# Substitutions in a minibinder against an Xcc1710-like domain-containing protein

The target is an Xcc1710-like domain-containing protein from Acidithiobacillus.

Target sequence: MKLHLQRDAHRNVIHAYGPQGIVIHGENYGQGLLVGAEWLHSPWGPEHADALEFSHFDEVVTRRPDIVLLGTGKHLHFPLELLRALRAAGLAVEVMDTSAACRTYNILLAEDRMVIAALLPPLA

Starting binder sequence: DNNEIFSNPRYSLEELRKLSKEELEEMYEIFDSYKEMFAKKGLIGPQSEIIMEYIEEVLEEIEEQQ

Here is the predicted structure of the unmutated complex.
């Protein structure tokens, strides 16, 4: 029914991603993006994963999602100090390249999980 | 060749090879703890498992070169 369709229409589904950015509700985000089902913040984060800091995740900590998806750009990157700090803050993180994070975000969103994707641009 | 860049496990191993043995061991424990946190919520962290397997591969390479 109508309520179900309206809920789907409000949710931030990632419709496309590629070299030029990430597309949500017809808008292309060429810079970093922090996104949840009913909330979006862009620009977000540094240009490259090695400059990610815990302070970039203040909003994520406040929202307390079930899972954080960290999209590190075109390559998988392992910001150890950040991951340590996120764990200490009680956040569970899956680390992947940004394209994989976009796909995983849509799957988790469709399963009604409280997911937040923290996404550097696909080519970062 | 964009598909190879985004999906190529060679890039994952190259990033891990930049880390020291001690950093790799710590990162392994961090991802293992993420798996436990996911399990408490009824979730599976398949990327964490894949990354832990890659870390084991690089650690084995380091030990073979000693």

All structures and binding effects described here are computed rather than measured.

Step 1. Substituting Phe6 to Leu and Ile30 to Asp is predicted to make the binder less potent than the starting design, the first reference. The variant has no reliable bound structure. Binder Phe6 only grazes the target, but Ile30 in helix 2 rests against target Arg84, so losing that nonpolar packing may be the cost.

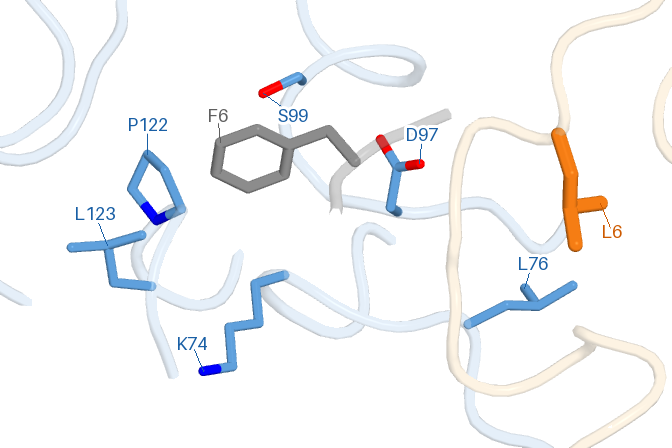
Phe6 to Leu, overlaid on the reference pose near target Lys74, Asp97 and Ser99, with the old side chain gray, the new one orange and target residues blue. Throughout, dashed lines are the polar contacts of just the one model drawn; the text goes by what most predictions agree on, which may be fewer bonds.

Step 2. When introduced into the binder, Ile5 to Asn and Ile51 to Tyr impair predicted binding. In the reference, binder Ile5 brushes target Lys74 and Ile51 in helix 3 meets target Phe78. The variant cannot be placed with confidence, so the cause is unclear.

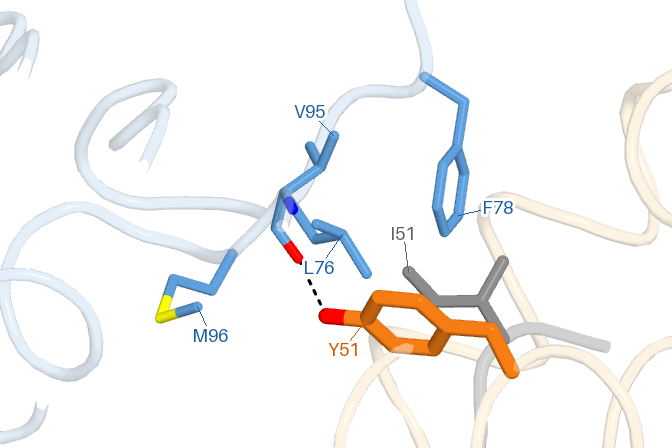
Ile51 to Tyr beside target Leu76, Phe78, Val95 and Met96.

Step 3. The modelled effect of Glu15 to Asp and Phe31 to Trp is a reduction in binding. Binder Glu15 hydrogen-bonds to target His77, and Phe31 sits among target Phe78, Leu83 and Val95. The shorter acid may not reach, or the larger ring may not fit, but there is no dependable pose to check.

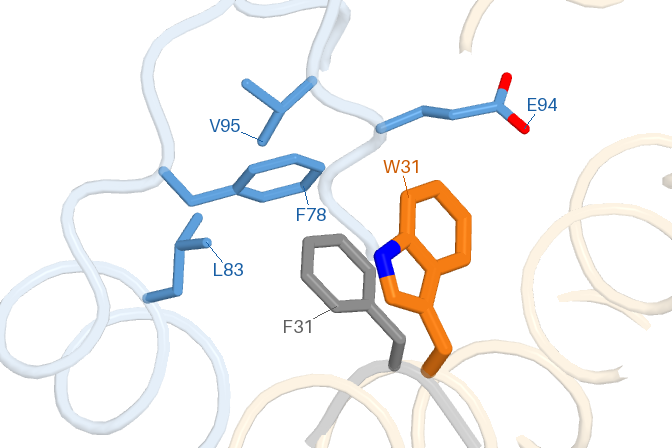
Phe31 to Trp among target Phe78, Leu83 and Val95.

Step 4. For this binder, Tyr34 to Met and Gly45 to Ala are predicted to help binding greatly. Binder Met34 gives up tyrosine's hydrogen bond to the target Leu83 backbone but still lies against target Arg87, Ala92 and Val93. In the binder's loop, Ala45 packs against target Glu94, which glycine hardly reaches. Flexible methionine may fit better and alanine may steady the loop, though their shares cannot be separated. This variant becomes the reference.

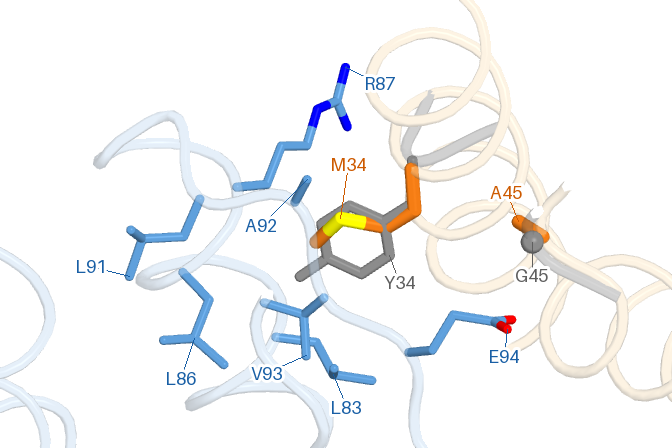
Tyr34 to Met and Gly45 to Ala with target Leu83, Arg87, Ala92, Val93 and Glu94.

Step 5. Gln47 to Met and Ile51 to Tyr are expected to leave the binder about as potent as the reference. Binder Met47 keeps the backbone hydrogen bond to target Glu94 but loses target Met96. Binder Tyr51 adds packing with target Leu76 and Val95 and a hydrogen bond to the latter's backbone. Gains and losses may cancel, and neither substitution is kept.

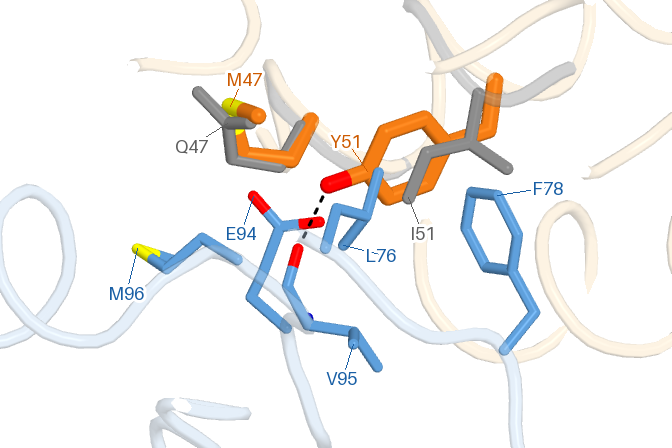
Ile51 to Tyr and Gln47 to Met with target Leu76, Phe78, Glu94, Val95 and Met96.

Step 6. Introduced together, Ile5 to Tyr and Glu26 to Trp severely impair modelled binding. Binder Trp26 touches target Leu80 and Glu81 but cannot replace glutamate's salt bridge to target Arg84. Binder Tyr5 reaches target Thr104, and the pose shifts, separating binder Leu16 from target Phe78. Both the lost charge pair and the shift may contribute.

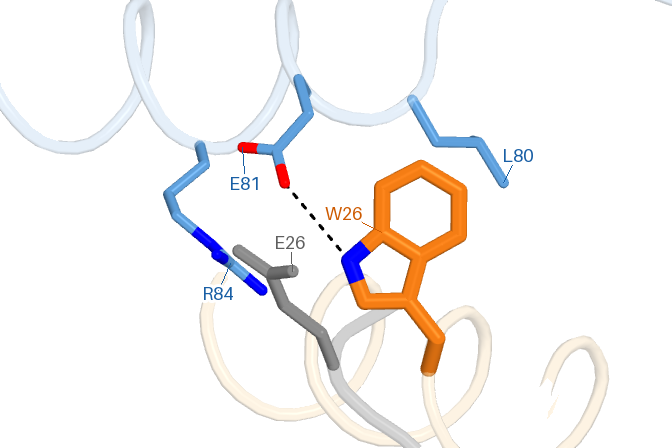
Glu26 to Trp near target Leu80, Glu81 and Arg84.

Step 7. Judged against the reference, the predicted effect of Met27 to Glu and Phe38 to Ile is a large reduction in binding. Binder position 27 loses target Phe78, and position 38 loses target Val93. Glutamate also puts a charge against target Leu80, probably a poor match for that hydrophobic surface.

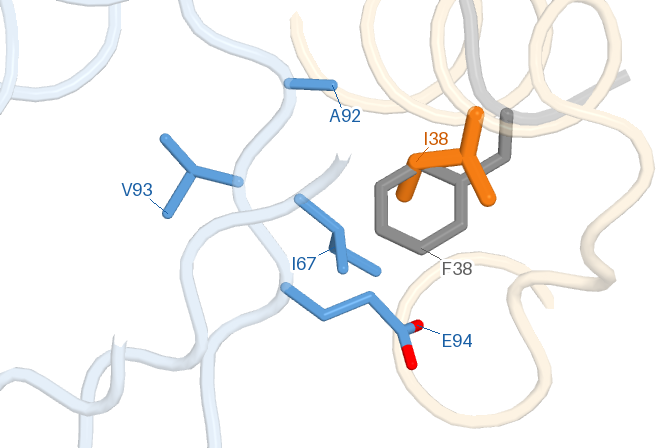
Phe38 to Ile facing target Ile67, Ala92, Val93 and Glu94.

Step 8. For this binder, Glu23 to Trp and Gln47 to Asn strongly hinder computed binding. Position 23 still meets target Leu80, and position 47 still meets target Glu94 and Met96, so the local contacts do not explain the drop. Elsewhere, binder Leu16 loses target Phe78, and binder Ile30 trades target Arg87 for Leu80.

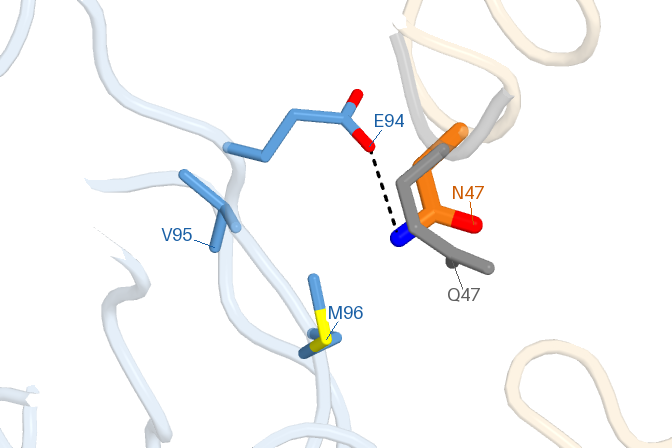
Gln47 to Asn alongside target Glu94, Val95 and Met96.

Step 9. Met27 to Phe and Ala45 to Leu are predicted to render the binder far less potent than the reference. No trustworthy pose emerges. Both add bulk where the binder already touches the target, Met27 at target Phe78 and Leu80 and Ala45 at target Glu94, so crowding is plausible.

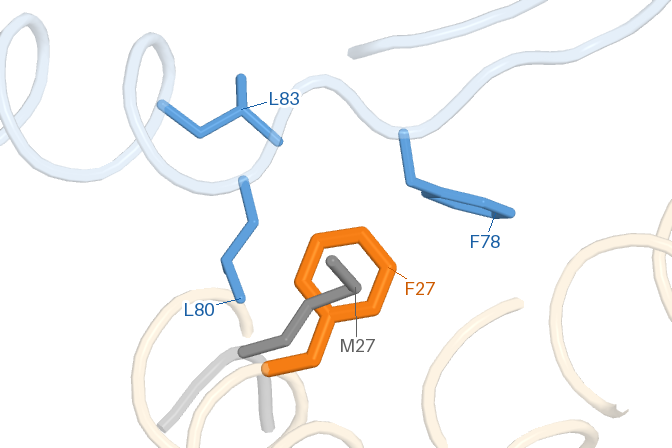
Met27 to Phe near target Phe78, Leu80 and Leu83.

Step 10. When introduced into helix 1, Tyr11 to Glu and Ser12 to Glu improve predicted binding. Binder position 11 lets go of target His75. Position 12, formerly against target Phe78, now packs with target His75 and Leu76, hydrogen-bonding to the histidine and to the leucine backbone. Glutamate's longer reach probably allows these bonds. Binder Leu13 also gains target Phe78, and the variant becomes the reference.

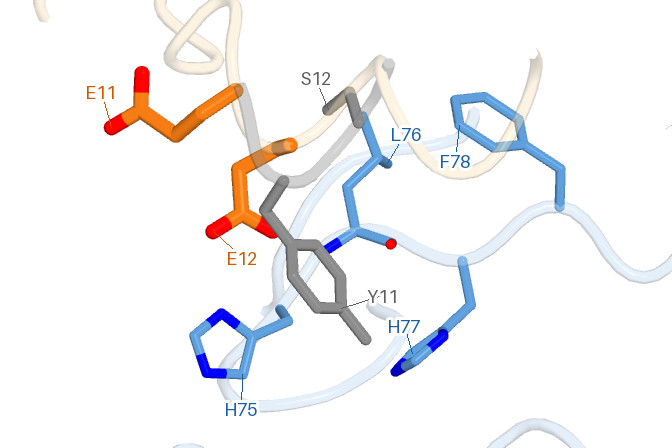
Ser12 to Glu and Tyr11 to Glu beside target His75, Leu76, His77 and Phe78.

Step 11. The computed effect of Leu16 to Met and Glu29 to Gln is weaker binding. Binder Leu16 leans on target Phe78 and Glu29 skims target Arg87, whereas neither replacement holds a lasting contact. Binder Phe31 also loses target Val95, suggesting looser hydrophobic packing.

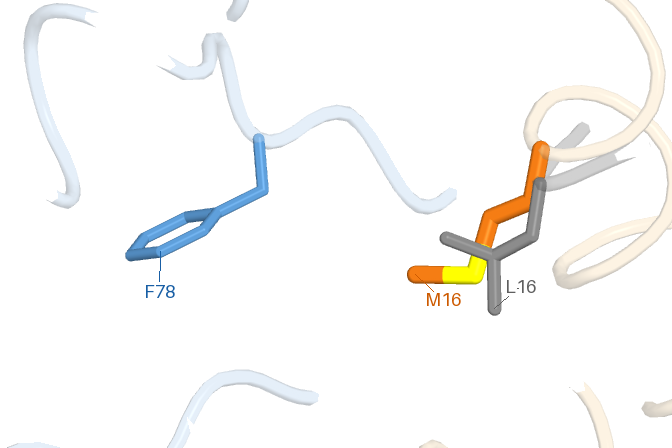
Leu16 to Met near target Phe78.

Step 12. For this binder, Glu15 to Gln and Phe38 to Leu help predicted binding. Binder Gln15 exchanges a hydrogen bond to target His77 for one to the target Leu76 backbone, and packs against target Phe78. Binder Leu38 keeps target Ile67 and Ala92 while releasing Val93 and Glu94. Its smaller size may let its neighbours settle, as binder Lys41 and Gly42 gain hydrogen bonds to target Pro65 and Arg113, respectively. Both substitutions pass into the reference.

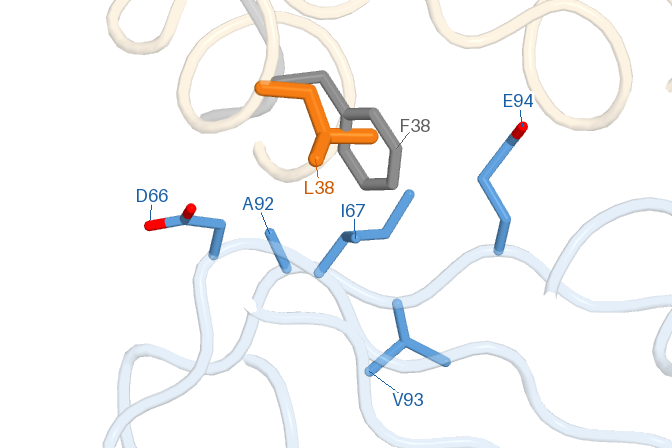
Phe38 to Leu with target Ile67, Ala92, Val93 and Glu94.

Step 13. Met27 to Phe and Ile30 to Tyr are expected to make the binder less potent than the reference. Binder Phe27 retains target Phe78 and Leu80, while Tyr30 leaves target Arg84 and hydrogen-bonds to the target Val93 backbone. The rings may displace helix 2, since binder Glu26 loses its salt bridge to target Arg84 as binder Glu29 gains one to target Arg87.

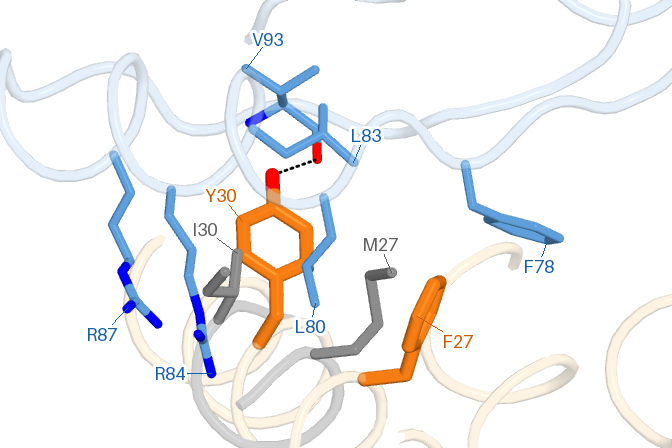
Ile30 to Tyr and Met27 to Phe with target Phe78, Leu80, Arg84, Arg87 and Val93.

Step 14. Once introduced, Asp1 to Glu and Glu12 to Asp have little effect on modelled binding. Binder position 1 has no stable contact either way, and Asp12 reproduces glutamate's interactions with target His75 and Leu76. Either acid appears to serve, and the reference stands.

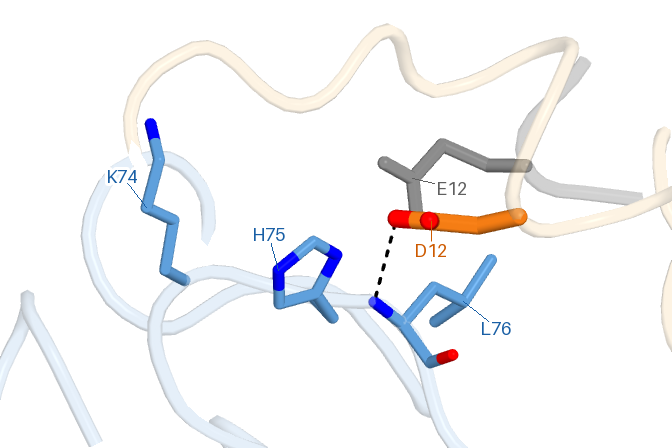
Glu12 to Asp beside target Lys74, His75 and Leu76.

Step 15. The predicted effect of Glu12 to Asn and Leu38 to Pro is a large loss of binding. Binder Asn12 still touches target Leu76 but lacks the acid's hydrogen bonds. Binder Pro38 loses target Ile67 and, having no backbone amide hydrogen, may distort helix 2. Either change could be responsible.

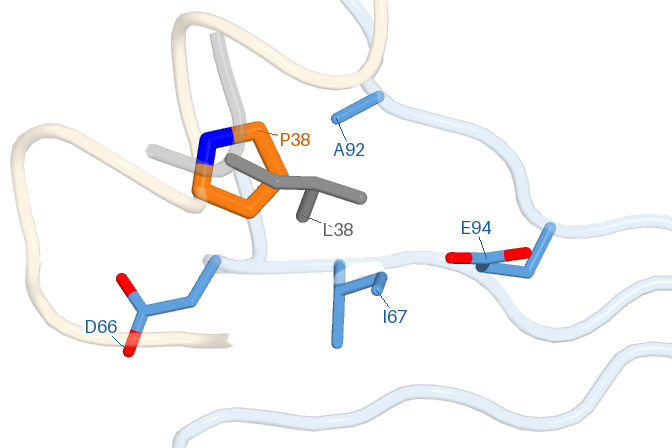
Leu38 to Pro near target Asp66, Ile67, Ala92 and Glu94.

Step 16. For this binder, Ile5 to Pro and Met27 to Leu are predicted to be roughly binding-neutral. Binder Leu27 covers target Phe78 and Leu80 as methionine does, and position 5 loses only a glancing contact with target Arg103. The hydrogen bond to target His75 passes from binder Glu12 to Glu11. The reference is unchanged.

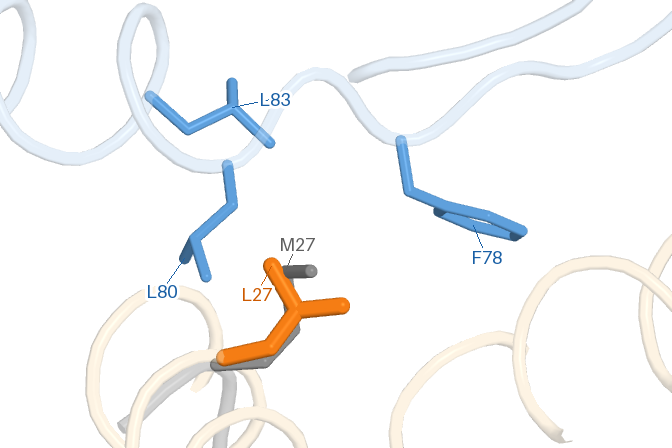
Met27 to Leu with target Phe78, Leu80 and Leu83.

Step 17. Asp1 to Asn and Gln47 to Lys leave the binder's expected potency close to that of the reference. Position 1 remains without a steady partner, and binder Lys47 keeps the packing with target Glu94 and Met96. Its hydrogen bond to target Glu94 uses the binder backbone, which may explain the tolerance. Neither substitution is carried forward.

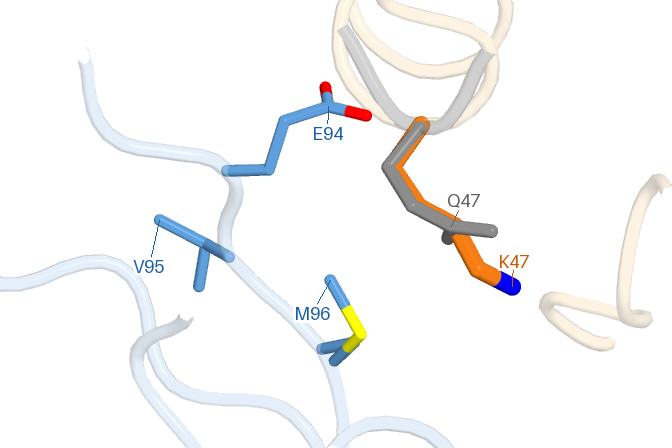
Gln47 to Lys alongside target Glu94, Val95 and Met96.

Step 18. When introduced together, Leu19 to Phe and Met27 to Leu scarcely affect computed binding. Binder Phe19 makes a new contact with target Phe78, but binder Leu27 and Leu13 lose theirs. Coverage of that ring seems merely redistributed, and the reference is retained.

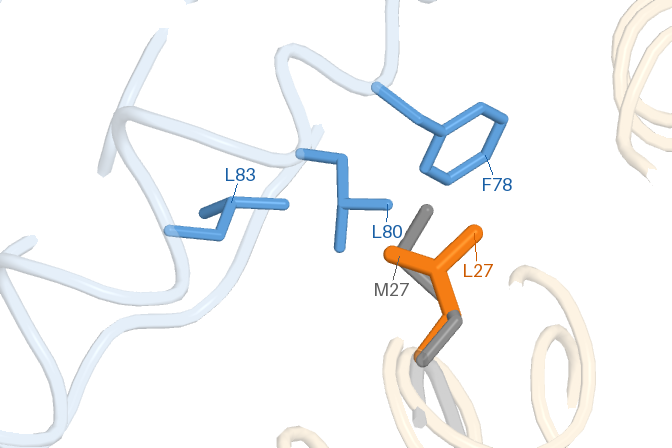
Met27 to Leu near target Phe78, Leu80 and Leu83.

Step 19. Against the reference, the modelled effect of Glu26 to Lys and Lys41 to His is a large reduction in binding. Binder Glu26 forms a salt bridge with target Arg84, and binder Lys41 with target Asp66. Reversing one charge and largely removing the other probably breaks both, although the variant's pose is too uncertain to confirm this.

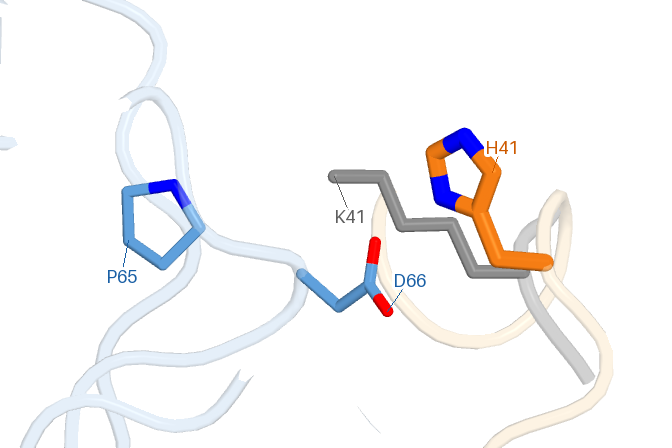
Lys41 to His, overlaid on the reference pose beside target Pro65 and Asp66.

The best design is the reference from step 12, predicted to bind far better than the start and with a confidently modelled interface. It carries Tyr11 to Glu, Ser12 to Glu, Glu15 to Gln, Tyr34 to Met, Phe38 to Leu and Gly45 to Ala.

Final binder sequence: DNNEIFSNPREELEQLRKLSKEELEEMYEIFDSMKEMLAKKGLIAPQSEIIMEYIEEVLEEIEEQQ

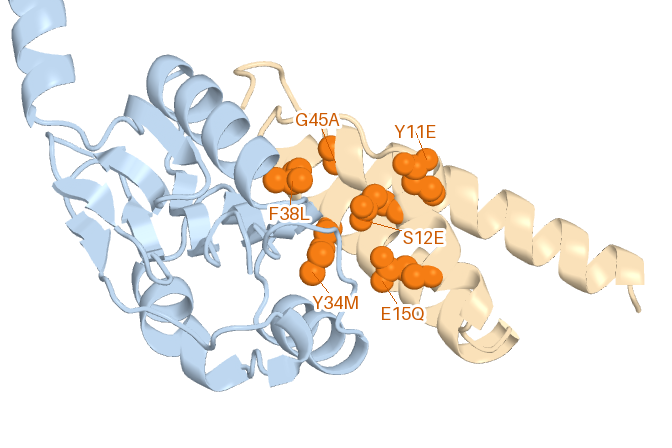
The final complex, with the target pale blue, the binder pale orange and side chains that differ from the start as orange spheres.

The predictions favor a hydrophobic binder face with polar partners around its rim, although the paired substitutions make each positional preference an inference. Binder Leu13, Leu16, Met27, Ile30, Phe31 and Ile51 cover the target patch formed by Phe78, Leu80, Leu83 and Val95, with leucine tolerated at 27. Further along, the favored binder has medium-sized nonpolar side chains at 34 and 38, against target Leu86, Val93, Ile67 and Ala92, and alanine at 45.

At the rim, the models prefer an acid at binder position 12 and glutamine at 15 for target His75 and Leu76, glutamate at 26 for target Arg84, and lysine at 41 for target Asp66. Binder Gln47 and Ser48 hold target Glu94 through hydrogen bonds, with methionine or lysine tolerated at 47. The predictions argue against breaking the salt bridges, placing acids at binder positions 27 or 30, adding bulkier rings along helix 2, or putting proline at 38.